Q: How does a small helical binder hold a site where greasy side chains lie between acidic and basic ones? The target is a nuclear transport factor 2 family protein from Gammaproteobacteria.

Target sequence: MTESVRVVENFLTALAARDFSAVRGCLADSGFRYLSPIAQFDNPDDFVTSMEGVGAILHKITVLHRFEDDGLVCHVLDFTVNLETRRTRRTVQLARVRDGKLVELEVIFDATQFNRMVITDESPMP

Starting binder, 66 residues: DEETEEDAEREEIEKIVRILLKILRKMFREMEREEKGGDKEERREIRRRIIKLMFLLYVIAYFKSD

Folding the sequences together gives this model.
């Protein structure tokens, strides 16, 4: 297991444990970016703030597959949340690590139904 | 009957979520234009709460969109 995979999986473990101080410690202080179909952040504190909200409903994160190619770490994950019932969605997470910290996170999932629900001429959340 | 009632309830919830997201996005944009004056710490706290709520609502919308 490479250092990059270890750093990313430490981040996932911290997130699943709702240890947001540890989550923040995994992120680069400068040059950090998060991108997904529903939001983008280039401020790591804003990203952690958003994750704190998710912590209220998060049940577990399941790692299905892990890959690495030339410093790009890819995970196939199942995110399970507690709503009126437990719901699970599969996502792909791409990450890059620099100097032992996450500098890039991109989360990829089907946003077709989300886009239908959100009537917008707007960018993803800043 | 039961299935139709569940569909109607789901659509009502989705409508409410959509309205809340529009309000929160508007509030966020107005705060980002930020005028001088006022309590900077209080504005930062309100900003953090808006970010939490918007992202959580987006996540809920995503998980309920099946």
């Amino acid at each position: 297991m490479t250092e990059s995979v270890r750093v990313v999986e430490n981040f996932l473990t911290a997130l699943a444990a709702r240890d947001f101080s540890a989550v923040r410690g995994c992120l680069a202080d400068s040059g950090f970016r998060y991108l997904s179909p529903i939001a983008q952040f280039d401020n790591p504190d804003d990203f952690v703030t958003s994750m704190e909200g998710v912590g209220a409903i998060l049940h577990k994160i399941t790692v299905l597959h892990r890959f690495e190619d030339d410093g790009l770490v890819c995970h196939v994950l199942d995110f399970t949340v507690n709503l009126e019932t437990r719901r699970t969605r599969r996502t792909v997470q791409l990450a890059r690590v620099r100097d032992g910290k996450l500098v890039e996170l991109e989360v990829i999932f089907d946003a077709t139904q989300f886009n239908r629900m959100v009537i917008t001429d707007e960018s993803p959340m800043p | 009957d039961e299935e139709t009632e569940e569909d109607a309830e789901r659509e009502e919830i989705e409508k409410i979520v959509r309205i809340l997201l529009k309000i929160l996005r508007k509030m966020f944009r107005e705060m980002e234009r930020e005028e001088k004056g006022g309590d900077k710490e209080e504005r930062r706290e309100i900003r953090r709460r808006i970010i939490k709520l918007m992202f959580l609502l987006y996540v809920i919308a995503y998980f309920k969109s099946d």

A: It has to cover the nonpolar surface while leaving nearby charges with water or a partner. All structures and binding changes here are computed from modelled interfaces, not measured. Each variant edits the reference, the best binder so far.

Q: What comes of I51→L, K52→R, F55→M and K64→A, on the binder's second helix?

A: Predicted affinity rises, and this becomes the reference. M55 keeps the target's A39, S50, M51 and V54 but gives up I38 and F41. L51 trades target S50 for P126, and R52 preserves the salt bridge to target E52. A64 gives up a bridge to target E84 but also removes a positive charge beside R87, possibly easing repulsion. No single edit can take the credit.

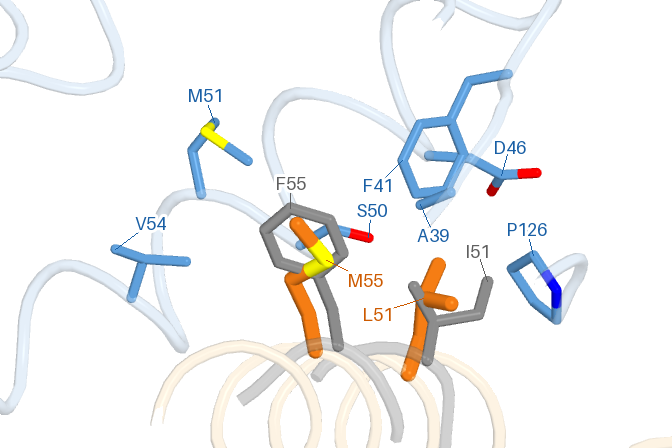
F55→M and I51→L near target S50, V54 and P126, with old side chains gray, new ones orange and target residues blue. Dashes in these pictures mark polar contacts in a single prediction; the discussion ignores those that don't recur across predictions.

Q: And K22→T, R47→N, M55→W and F63→E?

A: Predicted affinity falls sharply, and no reliable pose emerges. Tryptophan may crowd the space M55 occupied, while glutamate brings charge where F63 lay against the target's F79 and V81.

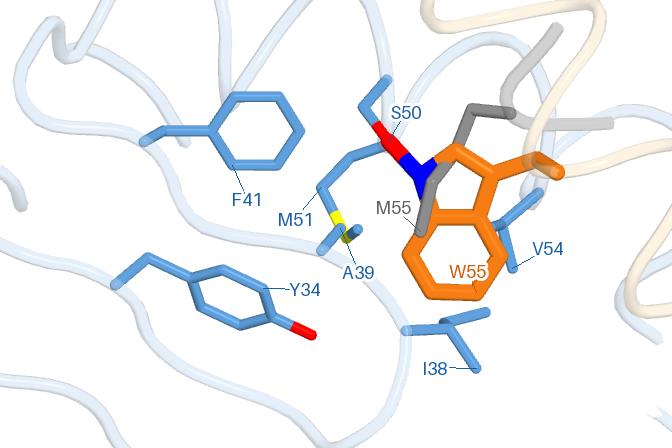
M55→W with target F41, M51 and V54.

Q: What about R47→H, L51→A and M55→H?

A: These are predicted to impair binding severely, leaving the binder's placement uncertain. Histidine is a poor substitute for R47's salt bridge to target D46, and the other edits probably weaken nonpolar packing.

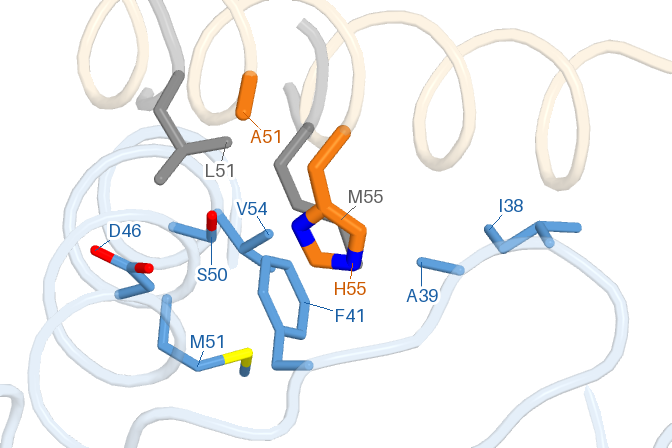
M55→H and L51→A with target F41, D46 and S50.

Q: How do R25→M and F28→L, on the first helix, fare with L56→A and D66→Y?

A: Predicted affinity falls. Each gives something up: position 25 its salt bridge to target E122, 28 its contact with P126, 56 its packing against A56 and I57, and 66 its bridge to R89.

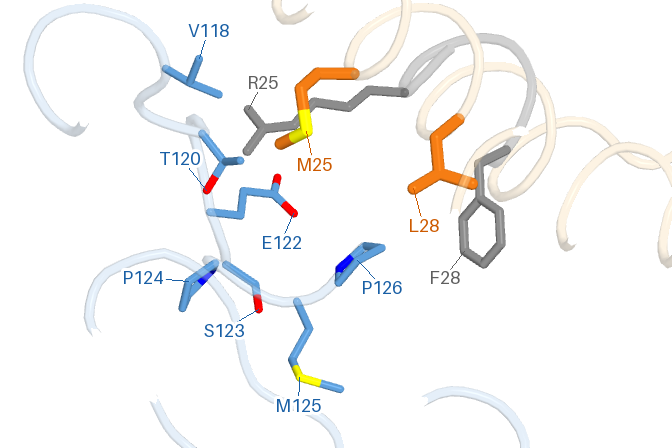
R25→M and F28→L with target E122, S123 and P126.

Q: What follows from E14→F, L21→V, Y62→L and F63→T?

A: Predicted binding is essentially unchanged, and the reference stays. T63 retains only target V81 and a backbone hydrogen bond to R87. L62, however, adds contact with target A111 and a backbone bond to R89, which may compensate. F14 and V21 keep their target partners, M117 and V118.

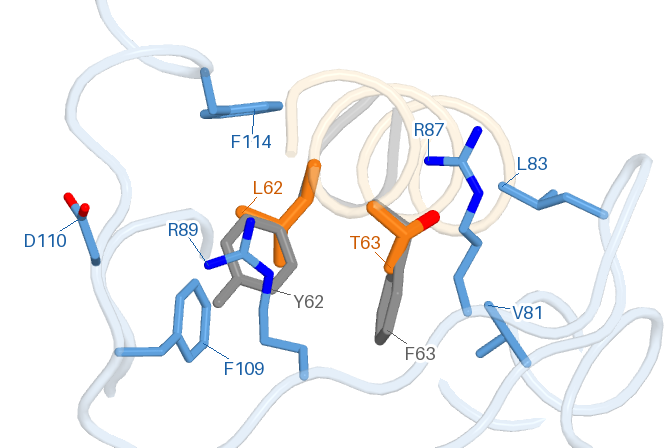
F63→T and Y62→L with target V81, R89 and F109.

Q: And K22→N with F63→L?

A: Predicted affinity drops steeply, with no dependable pose. Binder K22 had no steady partner, so suspicion falls on losing the ring that lay along the target's strands, though the edits are not separated.

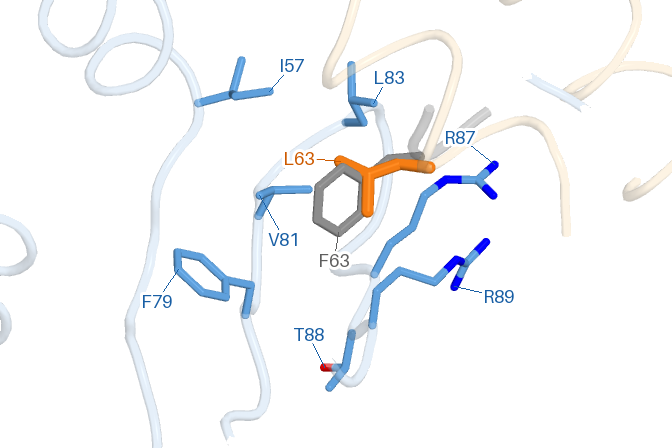
F63→L with target F79, V81 and R89.

Q: What of R52→Q and M55→I?

A: The pair is predicted to impair binding greatly, and the model cannot place the binder with confidence. Glutamine lacks the charge to pair with target E52, and branched isoleucine may fit less readily than flexible methionine.

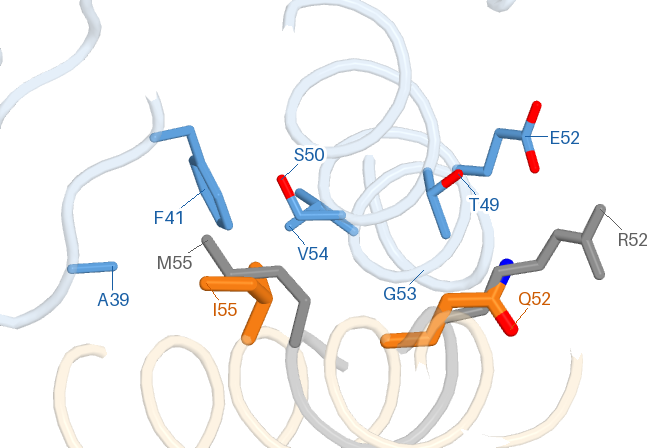
M55→I and R52→Q with target S50, E52 and V54.

Q: How about R47→F and M55→L?

A: Predicted affinity falls a long way. F47 only grazes target D46, losing the salt bridge. L55 reaches the target's I38 and F41 but leaves A39 and M51, and several contacts from the binder's first helix disappear.

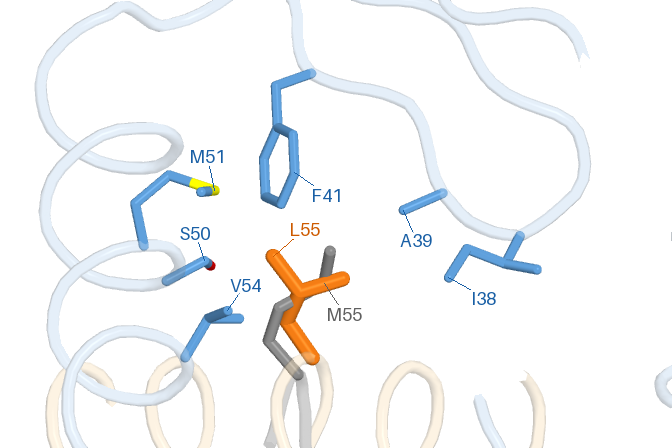
M55→L with target I38, F41 and M51.

Q: What happens with E14→I and Y58→K, one on each helix?

A: They are predicted to improve binding, and both pass into the reference. Y58 rested on target F114. K58 keeps that contact, adds I38 and hydrogen bonds to its backbone, plausibly using both its greasy stem and its polar tip. I14 offers target M117 a nonpolar neighbour in place of an acid.

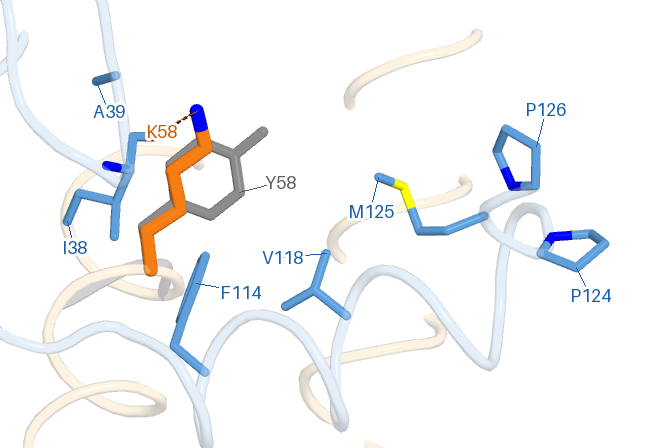
Y58→K with target I38 and F114.

Q: And R48→F, L51→T and R52→N, along the second helix?

A: Predicted affinity falls heavily. F48 leaves target T49, and T51 loses its packing on D46 and T49. N52 hydrogen bonds to target T49 and S50, apparently a poor exchange for the E52 salt bridge. Binder R47's bridge also goes.

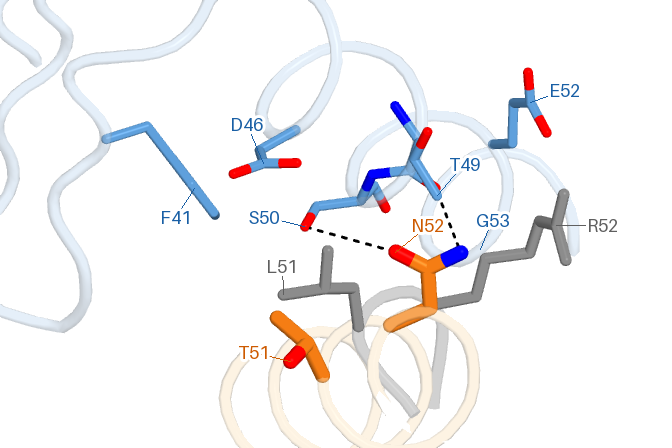
R52→N and L51→T with target T49, S50 and E52.

Q: What about K22→Y, R48→W, I60→V and F63→M?

A: This set is predicted to impair binding. W48 and V60 keep their target partners, T49 and L83, but M63 loses packing on R87 and T88. The binder's I14 and R18 also lose contacts with target M117.

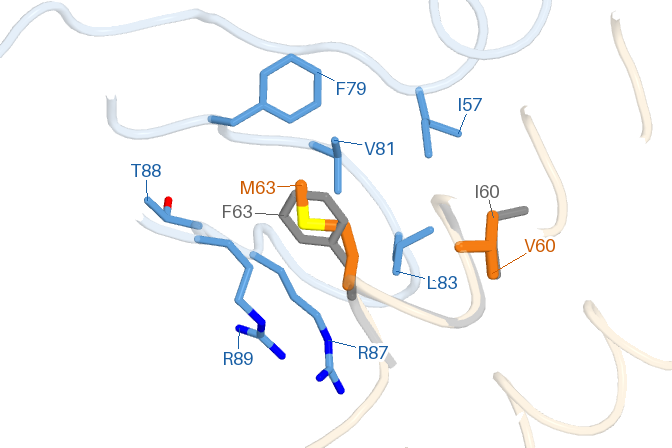
F63→M and I60→V with target V81, L83 and R87.

Q: How do R25→M, R47→K, K58→Q and V59→E fare?

A: Predicted affinity falls sharply. The salt bridges to target E122 and D46 vanish, even though K47 is still positive. Q58 keeps the backbone bond to target I38 but loses the packing there and on F114. A new bridge from E59 to target R89 does not make up the difference.

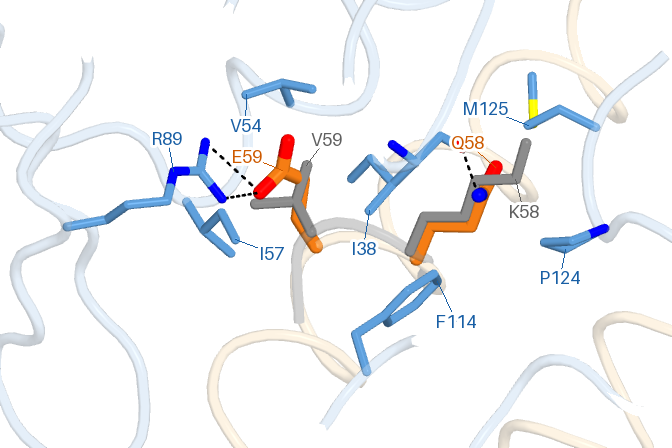
K58→Q and V59→E with target I38, R89 and F114.

Q: And R52→L with K58→F?

A: These are predicted to impair binding markedly. F58 touches the target's I38, F109 and F114 but cannot donate lysine's hydrogen bond, and L52 cannot pair with target E52. Extra nonpolar surface seems not to repay those losses.

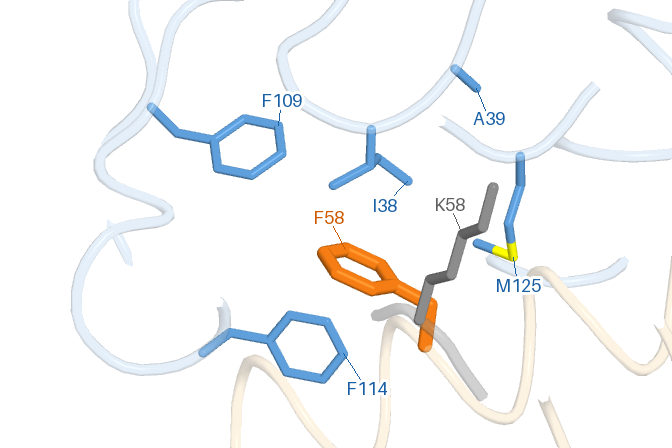
K58→F with target I38, F109 and F114.

Q: What comes of R47→N and F63→M?

A: Predicted affinity falls. N47 lets go of target D46. M63 preserves the backbone bonds to target R87 and R89 but packs only against V81 and R89. Either loss could be responsible.

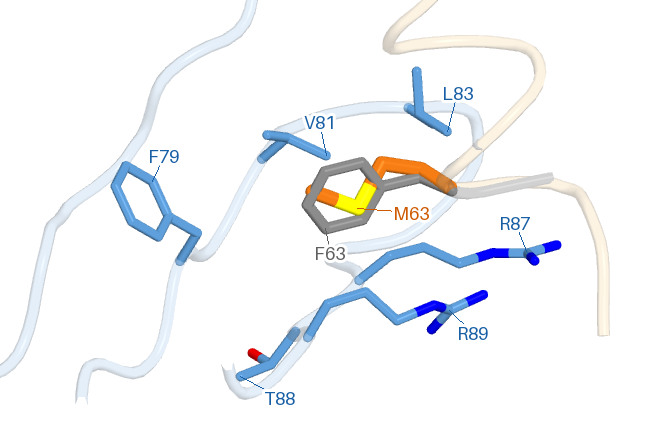
F63→M with target F79, V81 and R89.

Q: What about V17→I, R48→Q and, at the binder's tail, D66→N?

A: Predicted affinity rises, and all three edits join the reference. I17, like the valine, has no steady target contact, and Q48 still rests on target T49. N66 swaps a salt bridge with target R89 for a backbone hydrogen bond. These contacts do not readily explain the gain.

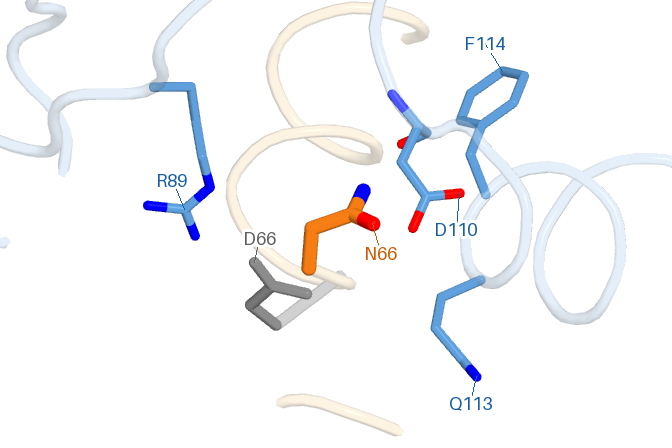
D66→N with target R89 and Q113.

Q: And E11→I with E12→K, early in the first helix?

A: They are predicted to impair binding. The binder shifts, with K12 meeting target E84 while I14 and R18 lose their hold around target M117 and V118. Residues with little direct contact may still influence how the helix sits.

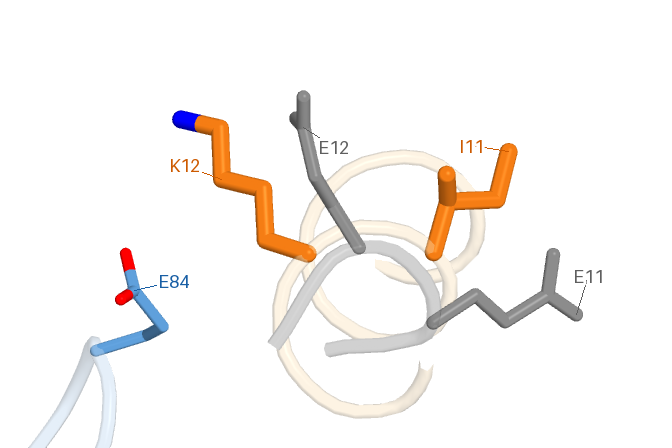
E12→K and E11→I near target E84, with the old binder laid onto the new pose.

Q: What of R10→A and F63→L?

A: Predicted affinity falls. A10 removes a like charge near target R87, but L63 loses F79, R87 and T88 as packing partners while gaining L83. The pose moves, and the first helix again loses contacts with target M117.

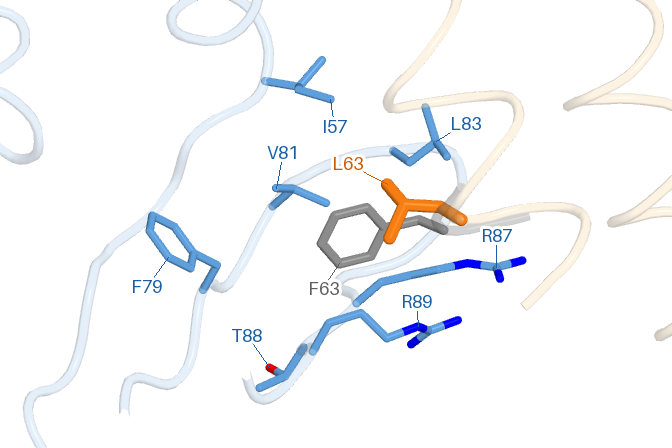
F63→L with target F79, V81 and L83.

Q: Which design comes out best overall?

A: The one carrying E14→I, V17→I, R48→Q, I51→L, K52→R, F55→M, Y58→K, K64→A and D66→N. Its modelled interface is confident, and its predicted binding is far better than at the start.

Final binder: DEETEEDAEREEIIKIIRILLKILRKMFREMEREEKGGDKEERREIRQRILRLMMLLKVIAYFASN

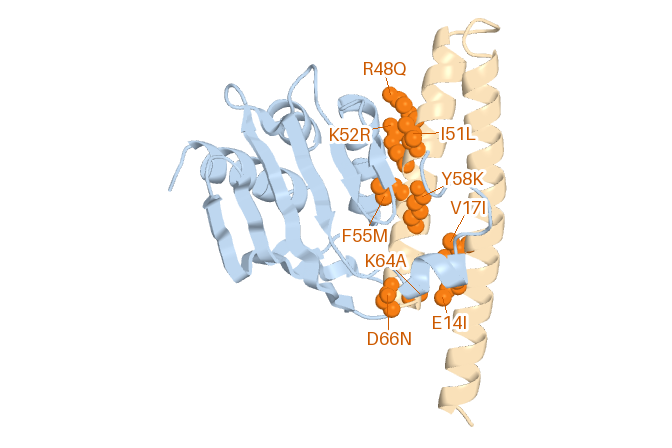
The final complex, target pale blue and binder pale orange, with side chains that differ from the start as orange spheres.

Q: So what does this target want from a binder?

A: The predictions favor a second helix that combines fitted nonpolar side chains with well-placed positive ones, although grouped edits make each preference an inference. On the binder, that means arginines at 47 and 52 for the target's D46 and E52, leucine at 51, and flexible methionine at 55 against target F41, M51 and V54. Lysine at 58 supplies both packing and a hydrogen bond at target I38. Phenylalanine at 63 covers the target's strands around F79 and V81, with threonine tolerated in one variant that also carries L62. On the first helix, I14 and R18 hold target M117.

The predictions argue against giving up either arginine's salt bridge, replacing M55 with tryptophan, histidine, leucine or isoleucine, putting leucine, methionine or an acid at 63, and trading polar partners for nonpolar bulk.